Side-chain swaps in a nanobody against Vibrio ribosome recycling factor

The target was ribosome recycling factor from Vibrio, possibly a single domain of it: MTETTLTIPLPSLIHRIGGMQTKALKMVATQHQCELKRVRRSRNWQLQGEALHIEQFYRQCQQQSPDTLKFVINKIAPVLAQNQTLLEPLADKLQRLLREQPNLTLSELMAQTQCTVQQARQARFAVEE

The starting nanobody, numbered sequentially rather than by an antibody scheme, was: QVQLQESGGGLVQAGGSLRLSCAASGNSLDEYATGWYRQAPGKEREFVAGINVFLSTNYADSVKGRFTISRDNAKNTVYLQMNSLKPEDTAVYYCAVSRNLLTIGRLSYDYWGQGTQVTVSS

Folding the sequences together gives this model.
């Protein structure tokens, strides 16, 4: 859904990391189901993808190339921090919703989250313990 | 499919230096992370050095400070500069590449070269 999609602006990316590194970053982004594109008529780029994919991409960059990709890492970090609910694993999200709305039915939970009935039941069990 | 050919091995005295080369053909190395492994007789193959597409590097503790991995994308070649060689460095050295562009280490690599013998005498 577009509501779970993040866009990270990467201003003047080629000046910050170079053309070769930008090409490599585009390939790595694609491997994580994210898209790195130049903004038309500008030196600016943007990284777009589902929040969980952006987070996985971010973690790999930190782990494997923290110095080289410092600019990119520093641009992604605040967006992830501002969107922490989009990073929540499904099981934790289901439990949180049930705790916040104790009268929520399993059918309503499934409609809101698109989870399976098994996932909804598991979350109910976890909360009521 | 990428093919890898190592060269530069040989016999060297302890304390000496060698530079290994790994020439790639079939594909450009800018599509891969690259690394070096070695295998001594009767031992398991072990990681030596890795370099990813962002030129971040990692080294085995036993070679850190003595060995340097580098790559030249224009020549489609990866290098291993080996200084201060010791008899325990004696092994067949293998170049390897991974489609995981970020790997700098010990994870599985997809394609391997034939190997080049390095022998370090006392």
């Amino acid at each position: 859904m577009t509501e779970t999609t993040l866009t990270i602006p990467l201003p003047s990316l080629i000046h910050r990391i170079g053309g070769m590194q930008t090409k490599a970053l585009k390939m790595v982004a694609t491997q994580h189901q994210c898209e790195l594109k130049r903004v038309r008529r500008s030196r600016n780029w943007q990284l777009q993808g589902e929040a969980l994919h952006i987070e996985q991409f971010y973690r790999q960059c930190q782990q494997q190339s923290p110095d080289t990709l410092k600019f990119v890492i520093n641009k992604i970090a605040p967006v992830l921090a501002q969107n922490q609910t989009l990073l929540e694993p499904l099981a934790d999200k289901l439990q949180r919703l049930l705790r916040e709305q104790p009268n929520l039915t399993l059918s309503e939970l499934m409609a809101q989250t698109q989870c399976t009935v098994q996932q909804a039941r598991q979350a109910r069990f976890a909360v009521e313990e | 499919q990428v093919q890898l050919q190592e060269s530069g091995g040989g016999l060297v005295q302890a304390g000496g230096s060698l530079r290994l080369s790994c020439a790639a053909s079939g594909n450009s190395l800018d599509e891969y992370a690259t690394g070096w492994y070695r295998q001594a007789p009767g031992k398991e193959r072990e990681f030596v050095a890795g370099i990813n597409v962002f030129l971040s590097t990692n080294y085995a503790d036993s070679v850190k400070g003595r060995f340097t991995i580098s790559r030249d994308n224009a020549k489609n070649t990866v290098y291993l500069q080996m200084n201060s060689l010791k008899p325990e460095d004696t092994a067949v050295y293998y170049c390897a590449v991974s489609r995981n562009l970020l790997t700098i280490g010990r994870l599985s690599y997809d394609y391997w070269g034939q190997g080049t013998q390095v022998t370090v005498s006392s």

All structures and effects on binding were computed, not measured.

The first design combined Ser56→Asn in the binder's CDR2 with Leu107→Ile in CDR3, and it underperformed the starting nanobody in silico. Ser56 had formed hydrogen bonds to target Ser65 and the backbone of target Gln64, where a helix gives way to a loop, while Leu107 had made no lasting contact. The variant could not be placed reliably on the target, so neither swap could be singled out. The starting sequence remained the parent, the design on which further swaps were made.

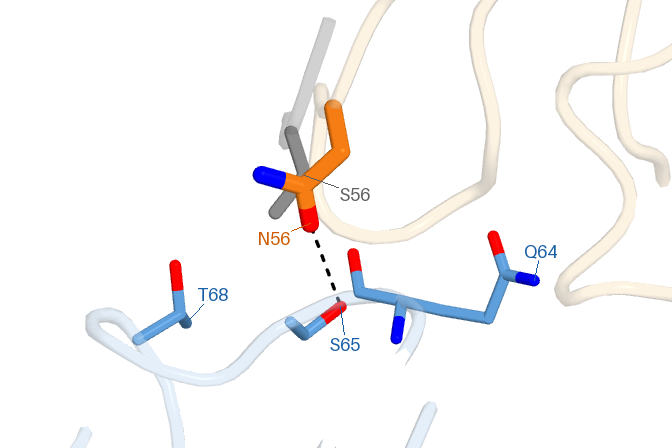
Ser56→Asn is shown beside target Gln64, Ser65 and Thr68, with the old side chain gray, the new one orange and target residues blue. The close-ups each come from a single predicted structure, whose polar contacts are dashed; the discussion ignores those that don't recur across predictions.

Pairing Ser56→Asn with Leu101→Trp in CDR3 was also expected to hurt. Leu101 had rested against Met27, Val28 and Gln31 on a target helix. The much larger indole may have fitted poorly there, but the modelled complex was uncertain, and Asn56 could have contributed.

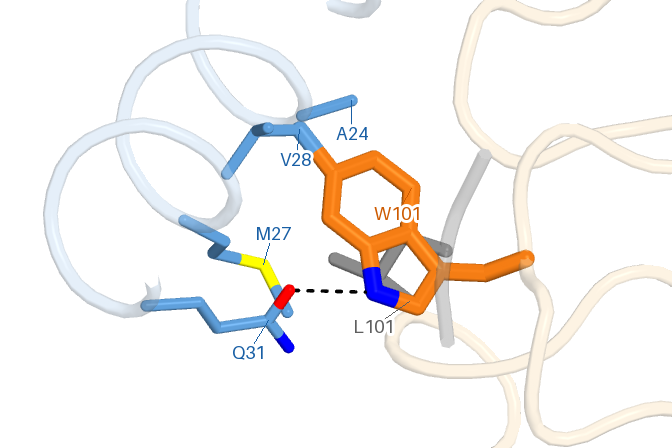
Leu101→Trp is shown with target Ala24, Met27, Val28 and Gln31.

Leu101→Arg and Ile104→Lys, both in CDR3, gave a design that scored far above the parent and replaced it. Leu101's contacts and Ile104's light touch on target Gln64 disappeared, and neither new side chain settled against the target. Instead, the binder shifted. Its Glu31 and Val53 came to lie against target Met27, and its Asn52 exchanged a hydrogen bond to target Ser65 for one to the Gln64 backbone. Binder Val53 left target Ala24, and binder Phe54 left target Thr68. Long, charged side chains favor water, so the pair may have encouraged a different seating of CDR3.

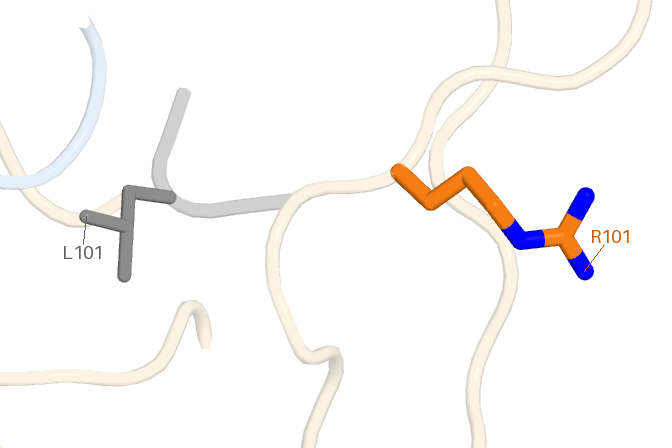
Leu101→Arg is shown with the old binder laid onto the new pose and no target residue near enough to draw.

On this parent, Ser56→Asp with Asn100→Arg in CDR3 was predicted to be damaging. Asp56 kept the hydrogen bond to target Ser65 and added one to Thr68. Asn100 had bonded to target Gln64 and, through its own backbone, to target Gln60. Arg100 lost the Gln60 bond, held Gln64 through its backbone and leaned on target Gln31. The salt bridge from binder Asp30 to target Lys23 also broke. These losses may have outweighed the new contacts.

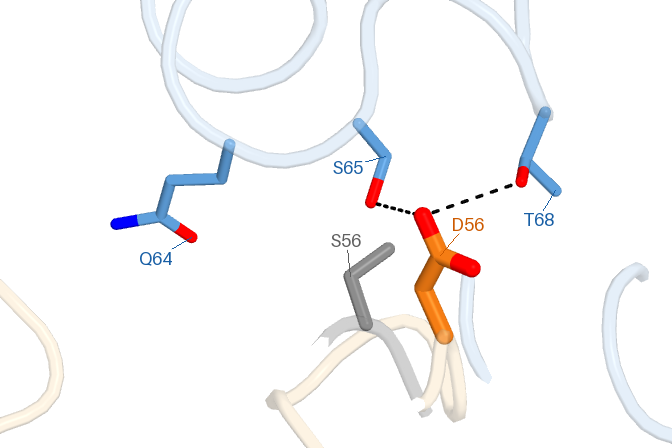
Ser56→Asp is shown near target Gln64, Ser65 and Thr68.

A design carrying Asn52→Leu and Ser56→Thr in CDR2 scored far below the parent. The original residues had hydrogen-bonded to the target's Gln64 backbone and Ser65, respectively. A leucine side chain cannot form such bonds, and threonine adds a methyl group beside its hydroxyl. Either might have disturbed this polar patch, although no dependable structure emerged to show it.

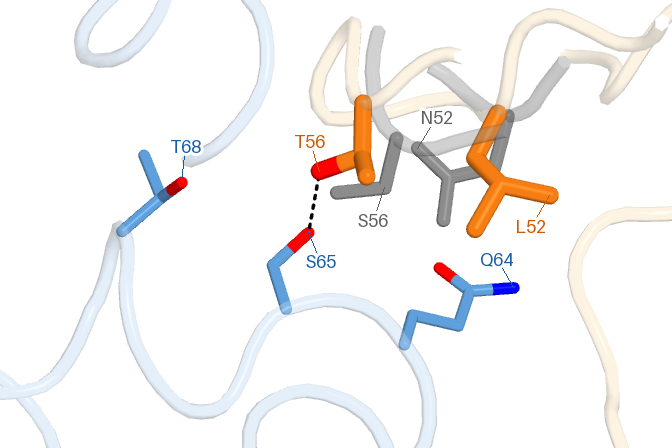
Asn52→Leu and Ser56→Thr are shown with target Gln64, Ser65 and Thr68.

The CDR3 swaps Gly105→Tyr and Leu107→Tyr were expected to hurt severely. The backbone of Gly105 had bonded to target Gln63, whereas Leu107 had only grazed target Gln64. Glycine permits backbone angles that other residues resist, so tyrosine may have distorted the loop or crowded it. The variant's position on the target was unresolved.

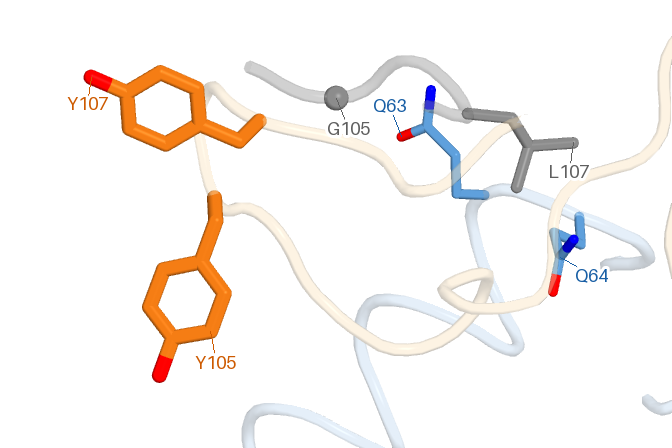
Gly105→Tyr and Leu107→Tyr are laid onto the parent's pose beside target Gln63 and Gln64.

With Thr34→Met in CDR1 and Ser98→Gly in CDR3, the next design greatly underperformed in silico. Neither original residue had touched the target consistently, yet the variant lacked a well-defined binding mode. The contacts did not explain this result, and altered support for the loops was only a possibility.

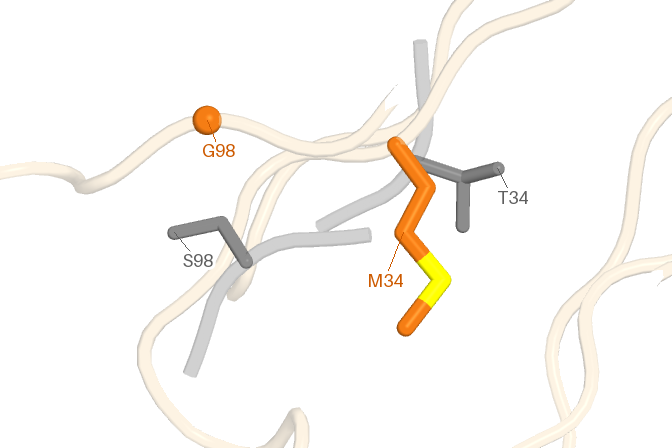
Thr34→Met and Ser98→Gly are shown with no target residue in drawing range.

Ser56→Tyr together with Leu102→Glu in CDR3 was predicted to be highly damaging. The first swap put a large ring where a small hydroxyl had bonded to target Ser65. The second put a charge where leucine had lain against target Gln60 and Gln63. Crowding and the cost of taking a carboxylate out of water were both plausible causes, but the complex was too uncertain to distinguish them.

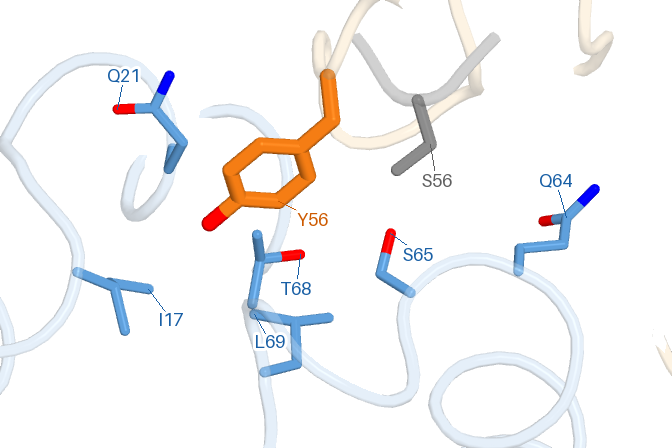
Ser56→Tyr is shown among target Ile17, Gln21, Gln64, Ser65, Thr68 and Leu69.

Combining Phe54→Asn in CDR2 with Gly105→Ala produced a design that scored far below the parent. Phe54 had nestled between Gln21, Ala24, Leu25 and Val28 on one target helix and the target's Gln64, Ser65 and Leu69, with its backbone bonded to Gln21. Small, polar asparagine would be a poor filler for this partly hydrophobic site. No reliable arrangement was found, however, and alanine may also have disturbed the bond from position 105 to target Gln63.

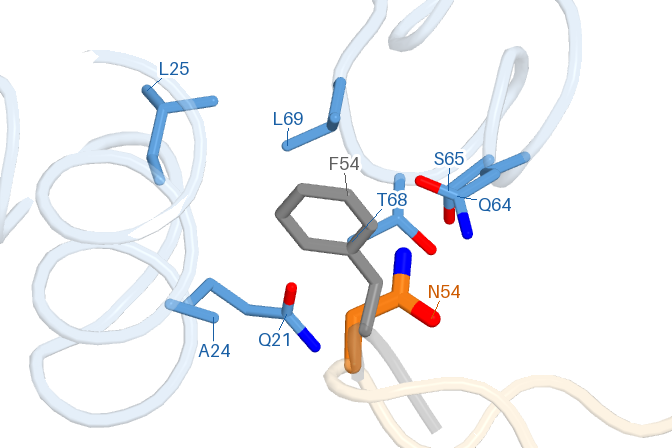
Phe54→Asn is laid onto the parent's pose among target Gln21, Ala24, Leu25, Gln64, Ser65 and Leu69.

Phe54→Thr with Leu107→His likewise underperformed by a wide margin in silico. Threonine is too short to span the space between target Leu25, Val28 and Leu69 as the phenyl ring had, and the binder found no convincing position. Because Leu107 had only brushed target Gln64, loss of the ring was the likelier cause, though it was not isolated.

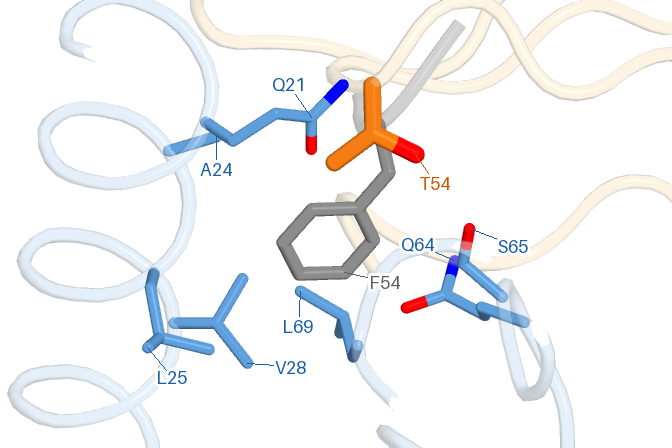
Phe54→Thr is laid onto the parent's pose near target Gln21, Ala24, Leu25, Val28 and Leu69.

A large penalty was predicted for Val53→Trp in CDR2 with Arg99→Phe in CDR3, which scored far below the parent. Val53 had sat against target Met27, and the backbone of Arg99 had bonded to target Gln31. Tryptophan may have been too bulky next to binder Phe54, or the loss of arginine may have unsettled CDR3. The variant's placement was too doubtful to tell.

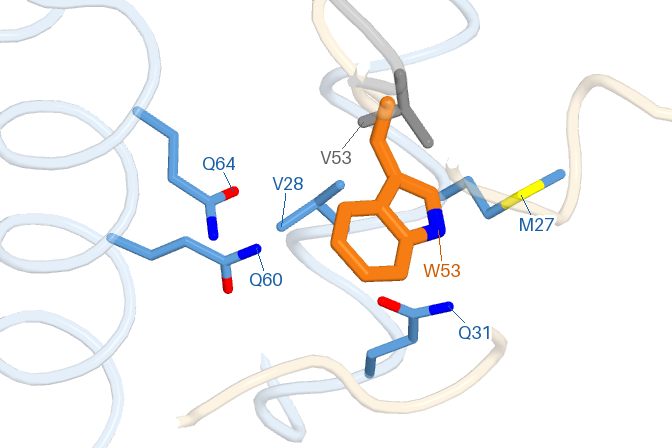
Val53→Trp is shown with target Met27, Val28, Gln31, Gln60 and Gln64.

Asn100→Phe and Leu102→Ile were together predicted to be strongly damaging. Phe100 lay against target Gln60 and Gln63, the surface Leu102 had occupied, but lacked asparagine's hydrogen bonds to target Gln60 and Gln64. Ile102 moved to target Gln56 and Arg59. Elsewhere, binder Val53 slid from target Met27 to Val28, binder Phe54 traded target Ala24 for Cys61, binder Leu55 met target Met20, and the salt bridge to target Lys23 was lost. The new nonpolar contacts apparently did not repay the loss of the polar ones.

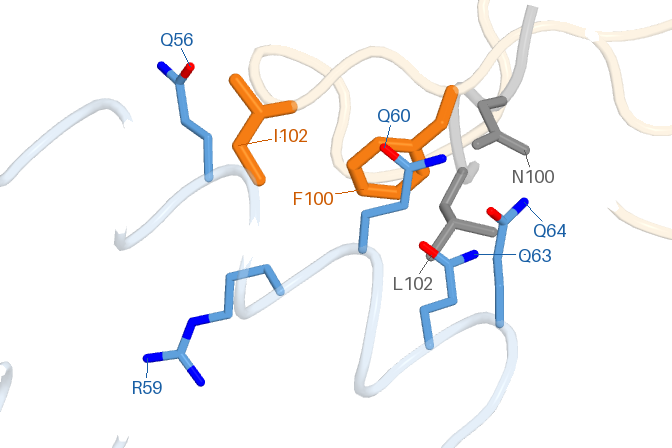
Asn100→Phe and Leu102→Ile are shown by target Gln56, Arg59, Gln60, Gln63 and Gln64, with the old binder laid onto the new pose.

The design with Asp30→Gln in CDR1 and Leu102→Met scored below the parent. Neutral Gln30 could not keep the salt bridge to target Lys23 and only skimmed that residue and Met27. Met102 retained contact with target Gln63 but not Gln60, and binder Gly105 lost its backbone bond to Gln63. The weakening of either loop's hold could have accounted for the result.

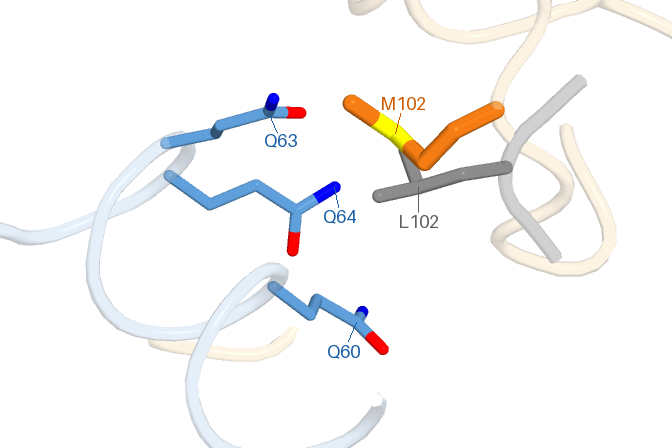
Leu102→Met is shown beside target Gln60, Gln63 and Gln64.

Glu31→Leu in CDR1, combined with Ser56→Asn, outperformed the parent in silico, and both swaps were carried forward. Glu31 had rested on target Met27, whereas Leu31 also covered target Lys23 and Ala24. Methionine, alanine and the hydrocarbon stem of lysine offer a surface well suited to leucine. Asn56 kept the bond to target Ser65 and reached the Gln64 backbone, while binder Val53 regained target Ala24 and binder Arg101 met target Gln31. Since Asn56 had earlier appeared in designs that underperformed, either Leu31 supplied the gain or the value of asparagine depended on its surroundings.

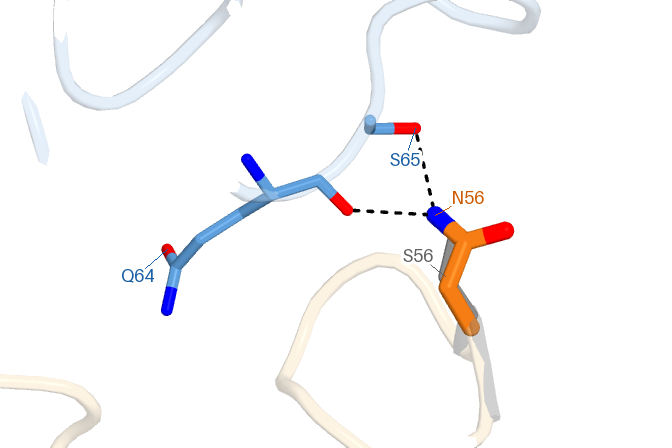
Ser56→Asn is shown next to target Gln64 and Ser65.

Introducing Asp30→Trp and Arg99→Glu into the new parent was expected to hurt greatly. Asp30 no longer had a regular partner in this parent, and Trp30 gained contact with target Lys23. Glu99 preserved the backbone bond to target Gln31, but binder Leu31 lost target Ala24 and binder Arg101 lost target Gln31. These modest changes hardly explained so large a drop. The charge reversal at position 99 may have mattered in ways the contacts did not reveal.

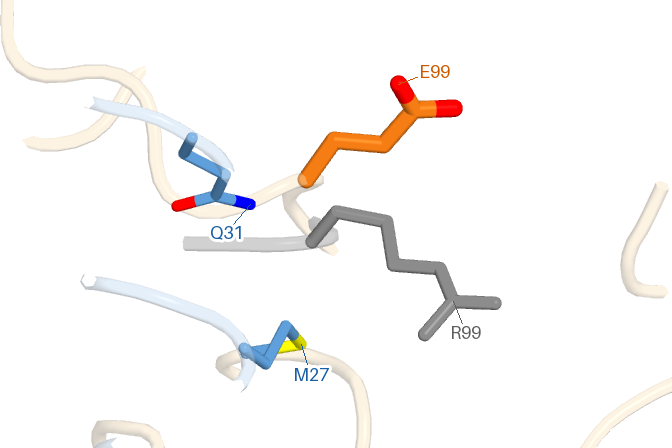
Arg99→Glu is shown with target Met27 and Gln31.

The reversion Leu31→Glu, accompanied by Asp110→Ser in CDR3, scored far below the parent. It removed leucine from target Lys23, Ala24 and Met27 and left the binding mode undefined. This fitted a preference for a nonpolar residue at binder position 31. However, earlier parents had adopted clear poses with Glu31, so Asp110 may have had an indirect role despite making no persistent target contact.

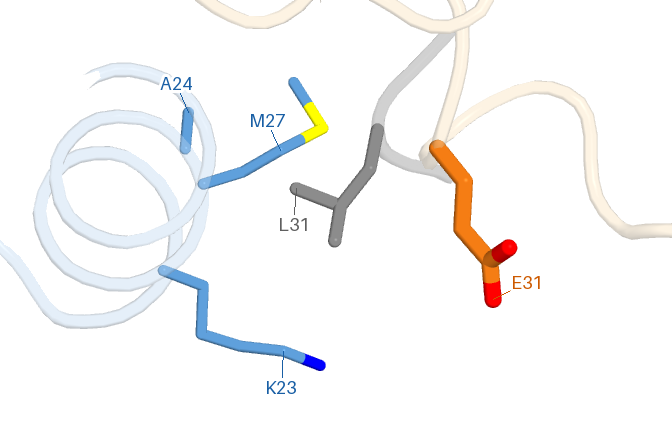
Leu31→Glu is laid onto the parent's pose beside target Lys23, Ala24 and Met27.

Leu55→Gly in CDR2 with Ser98→Gly was predicted to be advantageous, and this design became the parent. Neither position engaged the target steadily before or after, and binder Asn56 even lost its bond to the target's Gln64 backbone, so the contacts offered no explanation. Glycine may have eased the backbone next to binder Phe54 or Arg99. Ser98→Gly had fared very poorly alongside Thr34→Met, a reminder that a pair's outcome cannot be assigned to either member.

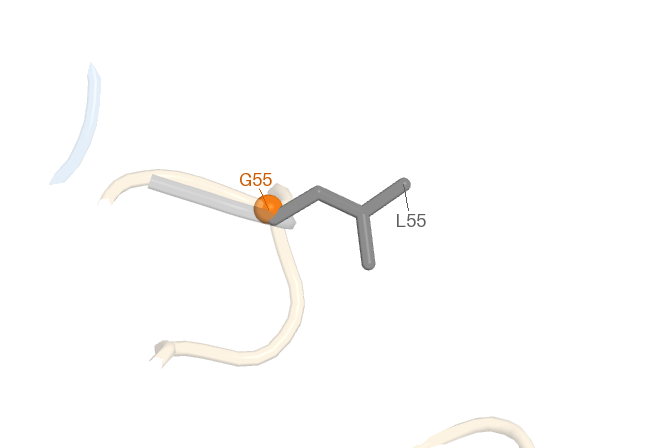
Leu55→Gly is shown with no target residue close enough to draw.

Phe54→Val and Gly105→Leu gave a design that underperformed heavily in silico. Valine is hydrophobic but lacks the ring's reach across target Leu25, Val28 and Leu69, and leucine added bulk where the glycine backbone had bonded to target Gln63. No trustworthy complex resulted. The outcome suggested that hydrophobicity alone was insufficient at position 54, although the swap at 105 could also have been responsible.

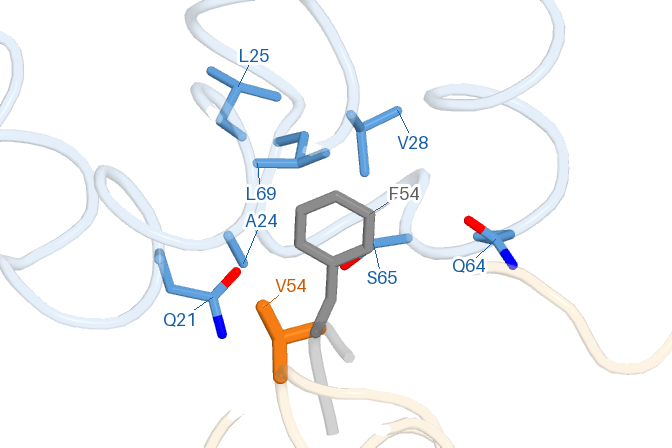
Phe54→Val is laid onto the parent's pose among target Gln21, Ala24, Leu25, Val28 and Leu69.

The best design overall carried Glu31→Leu, Leu55→Gly, Ser56→Asn, Ser98→Gly, Leu101→Arg and Ile104→Lys. It far outperformed the starting nanobody in silico and had a confidently modelled interface. Its sequence was: QVQLQESGGGLVQAGGSLRLSCAASGNSLDLYATGWYRQAPGKEREFVAGINVFGNTNYADSVKGRFTISRDNAKNTVYLQMNSLKPEDTAVYYCAVGRNRLTKGRLSYDYWGQGTQVTVSS

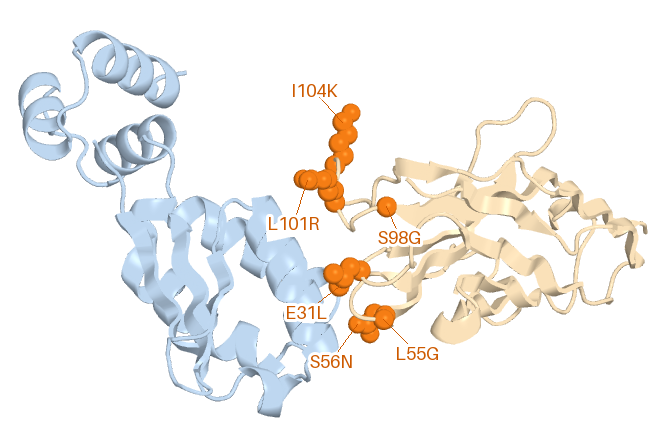
The final complex is shown with the target pale blue, the binder pale orange and side chains that differ from the start as orange spheres.

The predictions favored a binder that laid nonpolar side chains on the target helix around Ala24 and Met27 and offered hydrogen bonds to the target stretch from Gln60 to Ser65. Binder Phe54 bridged these regions with an aromatic ring, supported by aliphatic Leu31 and compact Val53. Small, neutral, polar side chains at binder positions 52 and 56 suited target Gln64 and Ser65. In CDR3, Asn100 bonded to target Gln60 and Gln64, Leu102 rested on Gln60, and the backbones of Arg99 and Gly105 held target Gln31 and Gln63, respectively. Basic residues at binder positions 101 and 104 were favored as a pair, as were glycines at 55 and 98.

Because every swap had a companion, the things to avoid were inferences. The predictions disfavored shrinking the binder's Phe54, giving Gly105 a side chain, replacing Arg99 or Leu102, making Asn52 or Asn100 hydrophobic, and placing large rings at positions 53 or 56.